Side-chain preferences at a modeled nanobody interface with a Vibrio cupin

The target is a cupin domain-containing protein from Vibrio, or one domain of it: MNKHITMHLDNLTSYLKDKPSAEFEPLGFKGWRGRAVEASGLFTFMFDIAPDSEPYPLHTDHSAWLAYVIKGSGTLLGGTEPEDVTCEAKFQAGDYITFDPSTPHAWRNDKVSTQILFMKVA

The binder is a nanobody with this starting sequence: QVQLVESGGGVVQAGGSLRLSCAASGSTSGVFLMAWYRQAPGNVRRLVAAIVIPFGGTNYEDSVRGRFTISRDNAENTVSLQMNSLKPEDTAIYYCNVVYYDTSTRKNKDSWGQGTQVTVSS

The two are predicted to dock like this:
Amino acid sequence: MNKHITMHLDNLTSYLKDKPSAEFEPLGFKGWRGRAVEASGLFTFMFDIAPDSEPYPLHTDHSAWLAYVIKGSGTLLGGTEPEDVTCEAKFQAGDYITFDPSTPHAWRNDKVSTQILFMKVA
Amino acid sequence: QVQLVESGGGVVQAGGSLRLSCAASGSTSGVFLMAWYRQAPGNVRRLVAAIVIPFGGTNYEDSVRGRFTISRDNAENTVSLQMNSLKPEDTAIYYCNVVYYDTSTRKNKDSWGQGTQVTVSS
């Protein structure tokens, strides 16, 4: 069971607190689940992507995001329309991905279980 | 925690258009999924459209793809469903749903609107 561990300060001494992590929630796309955690001025969101997931459509986000690939692999697609892919890059576990604000992108799963953690300033 | 107020339902002739709105209030910073569901008489509530707030990915039930558009306005915490080319089979109660991170319980939760009736006459 994954945990949410918190280090606290009390009377100038640190102490630990843990709880089970939030459950993944279905997102309305086949094979896509997600969960959010907000703490310390950060919003984080983790995608959990099944091997048989449908493609994630081209989209933008007004926020800048930092992502880290926890497991799995896939292809990040750049372009202006779903049919007009102008660039792509493969990613794998251990990779960081950064998105400038309002950058159009999509991605394709390699038919493997994939988890990616996304983070932004809340 | 998160309260939802739906509006925009009504009666329209086949081929017409309606725009549904759902305003979210309360602790909205943790909202990561907004969706519209519908329930026709004698049927179960079914997903119509969903929008993932991180990255704005959208998905639609097959029968509405190309006719309905889900969108959101971050400044007003409002999700909308633009419904074009309406058919009698679109007649249903439409419900807004949001999924969010609740900081007090450290769990993902959801909230539902009261529902708004859409009636499409032939």

Residues are numbered sequentially along each chain, without an antibody scheme. The target site includes an aromatic cluster on the strands (F43, F45, F47, W65 and F118), the strand segment G34 to E38, and a largely loop stretch from K19 to K30. All structures and effects on binding are computational estimates, untested by experiment. Each trial modifies the incumbent, the best design so far, and is judged against it.

Trial 1, P54N/V99R/Y101R, is predicted to impair binding. Neither this variant nor the starting design docks convincingly, so contacts cannot explain the difference. The starting design is retained.

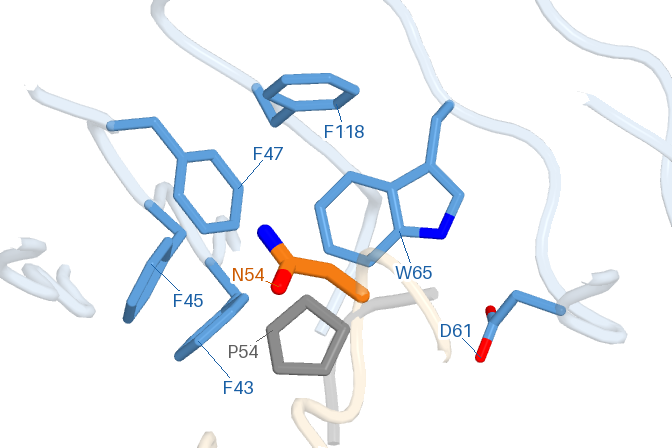
P54N with target F43, F45 and W65; in all close-ups the old side chain is gray, the new one orange and target residues blue. These views use one predicted model apiece and draw its polar contacts as dashes; the description keeps to bonds found in a majority of the models.

Trial 2, L33N/P54V/F55M/K107W, is expected to enhance affinity greatly and becomes the incumbent. A defined pose emerges, in which CDR2 meets the aromatic cluster: binder V54 lies against target F43, F45 and W65, and binder M55 against F45, W65 and F118. In CDR3, W107 covers target P20, S21 and A22, while N33 in CDR1 touches target L27. Compact valine and flexible methionine plausibly fit among the rings better than proline and phenylalanine, although no substitution can be credited alone.

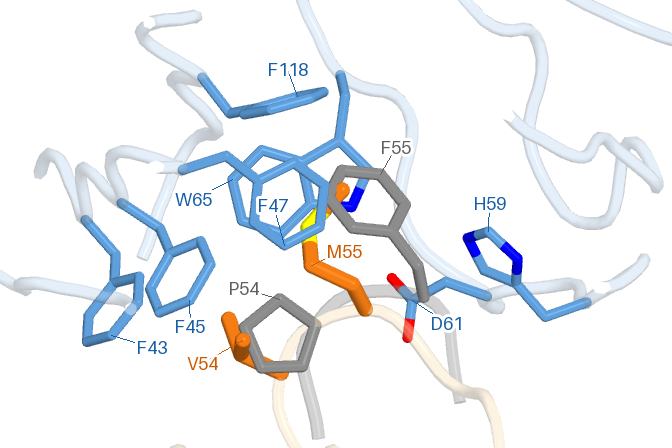
F55M and P54V with target F43, F45, W65 and F118.

In trial 3, G30M/F32H/N33Y/R106H underperforms badly in silico, leaving no reliable pose. In the incumbent, F32 contacts target E25, L27, A36 and F45, and R106 hydrogen-bonds to target T6 and, through the backbone, K19. Polar histidine may suit the mostly nonpolar surroundings of position 32 poorly, and tyrosine at 33 may crowd target L27.

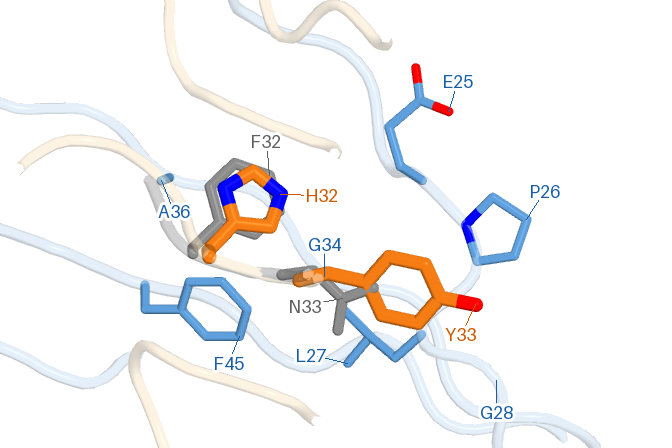
F32H and N33Y with target E25, L27, A36 and F45.

Trial 4 introduces A50S/N59I/T105V, which is predicted to be strongly deleterious. Docking becomes uncertain. Binder N59 rests on target F29 and hydrogen-bonds to target E54 and the G28 backbone. An isoleucine side chain cannot make these bonds, which offers one likely explanation.

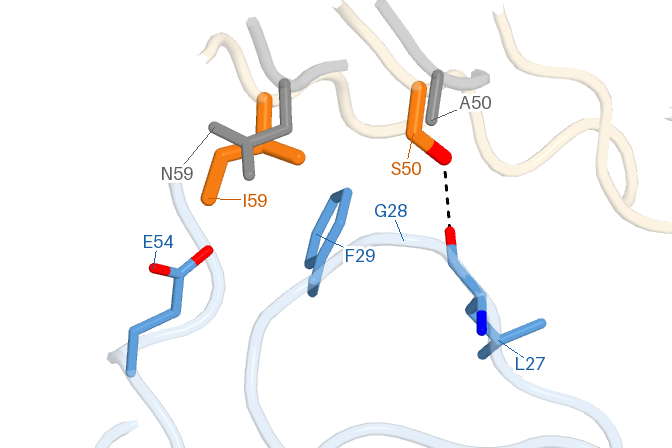
N59I and A50S with target L27, G28, F29 and E54.

Trial 5, N33V/V99I/D110N, is predicted to improve binding and is carried forward. Binder V33 keeps the contact with target L27, which binder V52 now also touches, and the larger I99 reaches target P26 as well as E25. Whereas D110 has no stable partner, N110 hydrogen-bonds to target E25, perhaps because a neutral amide can approach a glutamate that would repel aspartate.

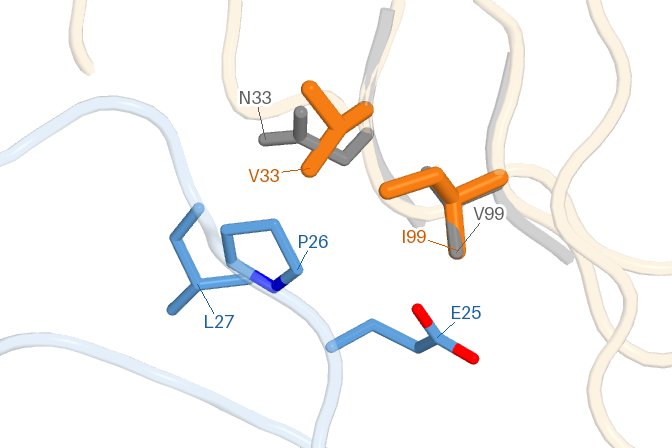
N33V and V99I with target E25, P26 and L27.

With G56D/G57A/T58A, trial 6 is expected to reduce affinity sharply. Binder position 56 loses its backbone hydrogen bond to target Y56, and binder M55 leaves target F45, W65 and F118 for Y56. Closer contact between binder A57 and target F29 does not compensate. The glycines may permit a backbone turn that directs methionine into the cluster.

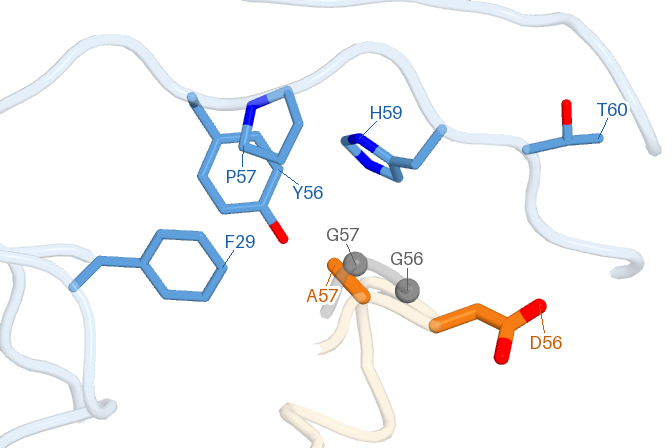
G56D and G57A with target F29, Y56, H59 and T60.

Trial 7, V54S/M55S/N110H, is predicted to be very harmful, and the binder cannot be placed with confidence. Small, polar serines probably cannot replace the nonpolar surface that V54 and M55 present to the aromatic cluster. The hydrogen bond from binder N110 to target E25 is also at risk.

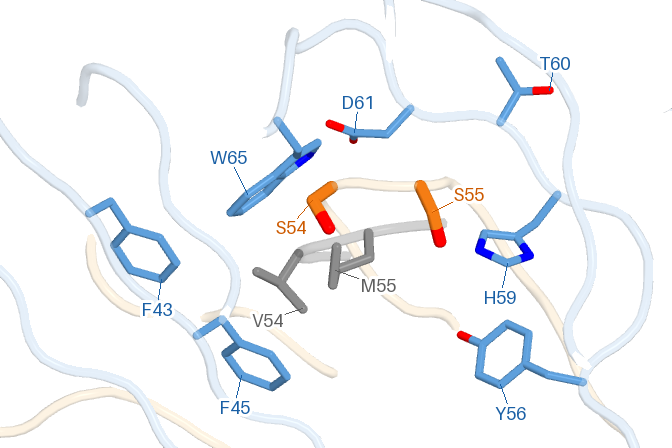
M55S and V54S, overlaid on the earlier design's pose, with target F43, F45 and W65.

In trial 8, A50W/V54Y/M55Y is predicted to impair binding severely, again without a credible pose. An aromatic site does not necessarily favor aromatic partners: tyrosines may be too bulky for the spaces that valine and methionine fill. Tryptophan may likewise lack room where binder A50 grazes target L27 and G28.

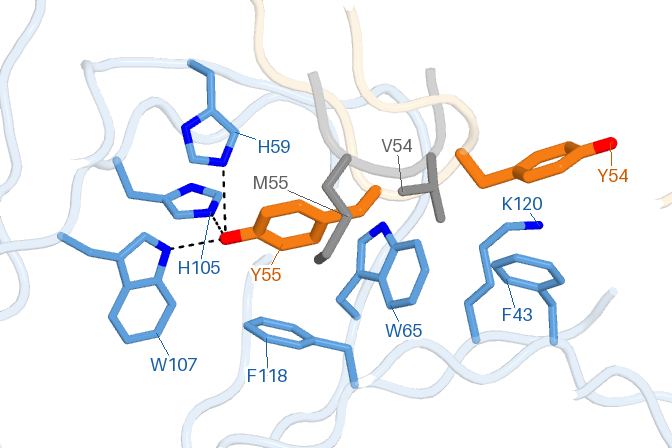
M55Y and V54Y with target F43, H59, W65 and F118.

Trial 9 tests F32E/M55Y/G56L, which markedly underperforms in silico and yields no settled complex. Glutamate would put a charge where binder F32 meets nonpolar target A36 and F45. The methionine in the cluster and the glycine bonded to target Y56 are also replaced, so any of the three changes could be responsible.

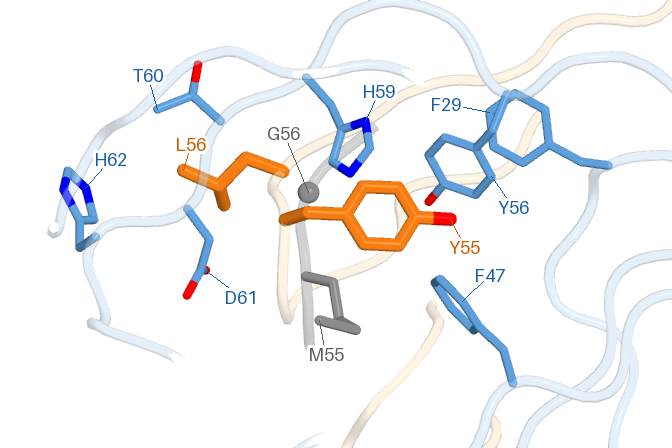
M55Y and G56L, overlaid on the earlier design's pose, with target F47, Y56 and H59.

Trial 10, F32L/V33N/V52M, is predicted to be beneficial and supplies the next incumbent. Binder L32 touches target F43 in addition to A36 and F45, and the restored N33 hydrogen-bonds to the backbone of target L27. The longer M52 keeps target L27 and F29 while reaching F45, plausibly bridging the loop and the cluster. Binder A50 and N108 gain contacts with target G28 and A36 respectively, although binder N59 loses target E54 and binder I99 loses target P26.

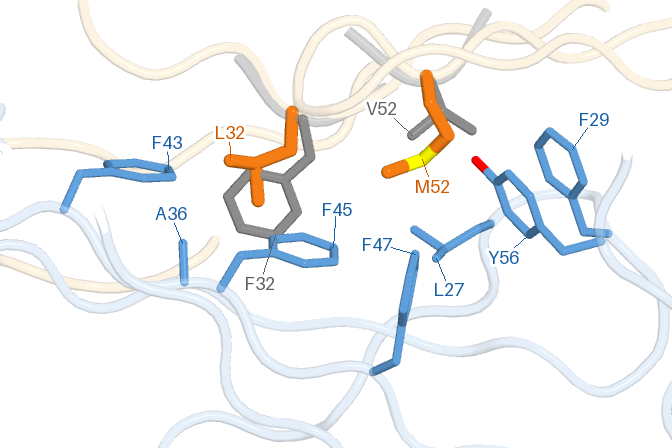
F32L and V52M with target L27, F29, A36, F43 and F45.

In trial 11, L32F/Y101F/K109E outperforms the incumbent in silico and replaces it. Binder F32 keeps the leucine's contacts and adds target L27 and R35, so its broader surface may account for the gain. Binder F101 still lies along target A36, V37 and E38 but lacks the tyrosine's hydrogen bond to the E38 backbone, which thus appears dispensable. Neither residue at binder position 109 has a persistent target contact, and binder N108 loses its packing against target A36.

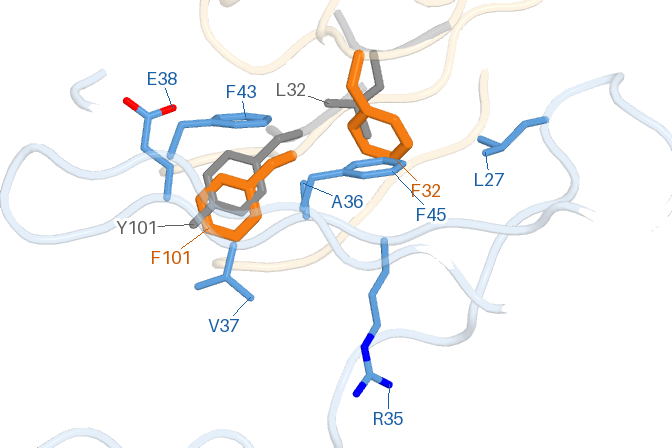
L32F and Y101F with target L27, R35, A36, V37 and E38.

Trial 12, F32H/A50V/G57R, is expected to reduce affinity substantially, and no dependable pose remains. Histidine again replaces a well-packed phenylalanine, while larger side chains enter beside target G28 and near target F29, Y56 and H59. Polarity and crowding may both contribute.

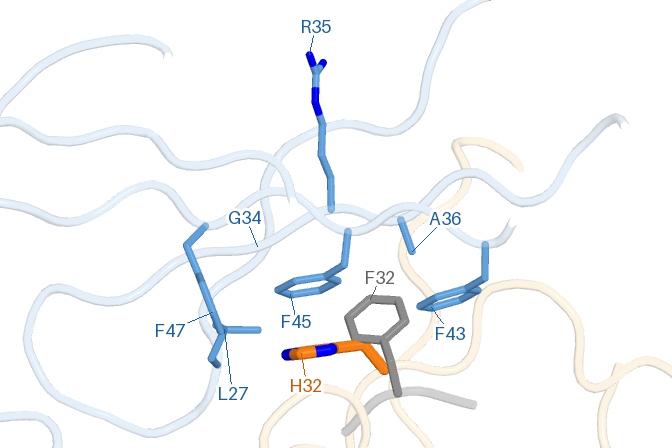
F32H with target L27, R35, A36, F43 and F45.

The G30R/A50H/N59Y variant of trial 13 is predicted to be highly deleterious. It nevertheless gains contacts: binder R30 forms a salt bridge with target E38, H50 hydrogen-bonds to the target L27 backbone, and Y59 to target E54. Against these, R30 approaches the like charge of target K120, and the binder loses hydrogen bonds to target G28 and D61. Binder F32 and M52 also separate from target L27 and F29, respectively. The new interactions seem not to repay the disturbance of existing ones.

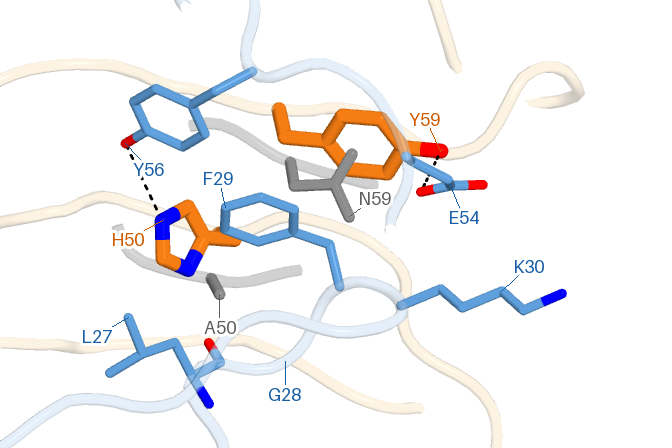
A50H and N59Y with target L27, G28, F29 and E54.

Trial 14, S29D/G30Y/G56R/N108D, is predicted to impair binding greatly and leaves the pose unresolved. Binder N108 sits against target A22 and R35 and hydrogen-bonds to the A36 backbone. Aspartate lacks the amide donor that this bond may require, and replacing binder G56 may also distort CDR2.

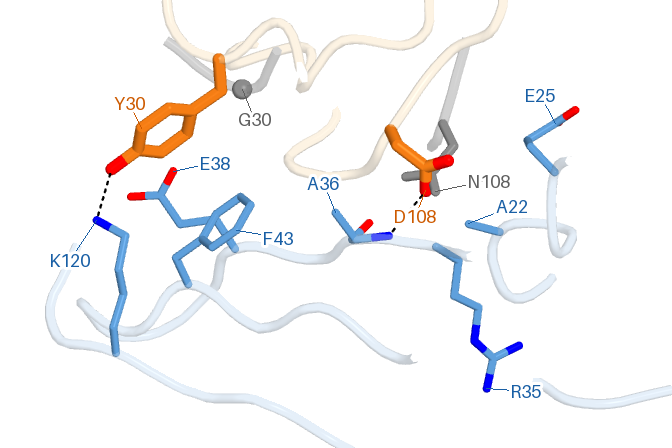
N108D and G30Y with target A22, R35, A36, E38 and F43.

For trial 15, A50W/M52D/N108F is predicted to be very harmful. The binder adopts a different pose, in which F108 contacts target L27, A36, F43 and F45, among others, while W50 and D52 make no lasting contact. One well-packed ring apparently cannot make up for the lost CDR2 contacts, and aspartate is a poor chemical match for the nonpolar partners of M52.

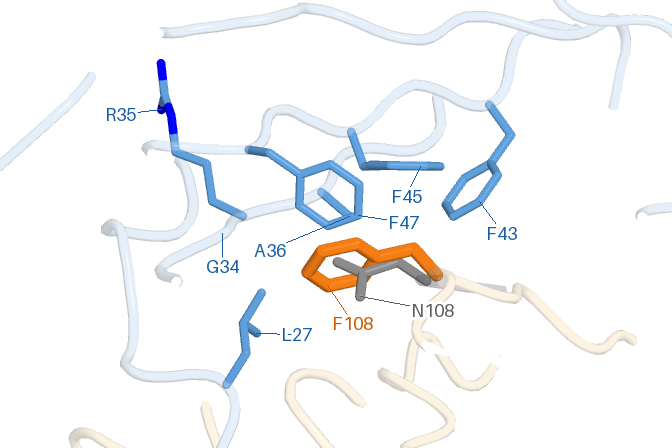
N108F, with the old binder overlaid on the new pose, beside target L27, A36, F43 and F45.

Trial 16, N33D/G57I/I99V, underperforms by a wide margin in silico, with no trustworthy pose. Valine at binder position 99 is compatible with docking in trial 2, so suspicion falls on the new charge beside target L27 and on the bulky replacement for binder G57.

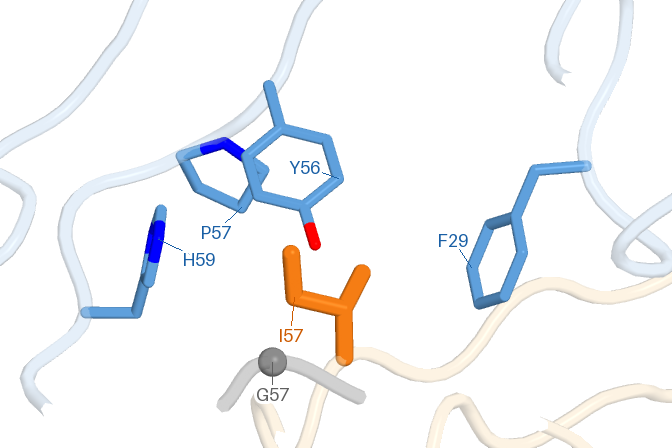
G57I with target F29, Y56, P57 and H59.

The best design overall is that of trial 11: QVQLVESGGGVVQAGGSLRLSCAASGSTSGVFNMAWYRQAPGNVRRLVAAIMIVMGGTNYEDSVRGRFTISRDNAENTVSLQMNSLKPEDTAIYYCNVIYFDTSTRWNENSWGQGTQVTVSS

It carries L33N/V52M/P54V/F55M/V99I/Y101F/K107W/K109E/D110N, has a confidently modeled interface, and is predicted to bind far better than the starting design.

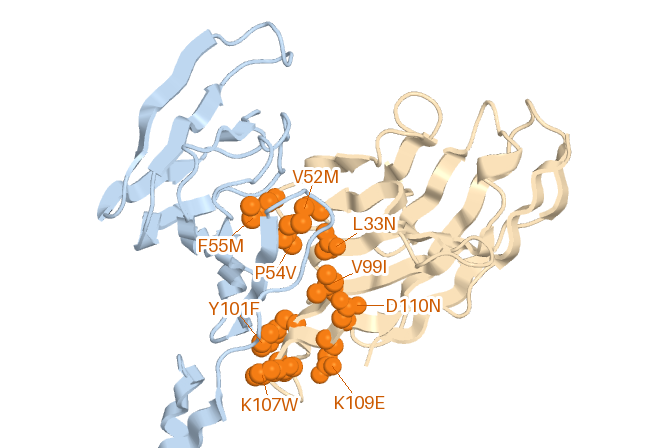
The final complex, with the target pale blue, the binder pale orange and side chains that differ from the start as orange spheres.

The predictions favor a nonpolar center against the target's aromatic cluster and neighboring L27 and F29. On the binder, this means phenylalanine at 32 (leucine is tolerated), methionine at 52 and 55, and valine at 54. Around this center, they favor asparagines at 33, 59, 108 and 110, the first three bonding to the target backbone and the last to target E25. Binder I99, F101 and W107 extend the packing over target E25, A36 to E38, and K19 to A22, respectively.

The predictions also favor keeping binder A50, G56 and G57 small. They disfavor polar or charged residues in the nonpolar center, aromatic rings at 54 and 55, and new contacts gained at the expense of established ones. Because every trial combines substitutions, these preferences remain inferences about the individual positions.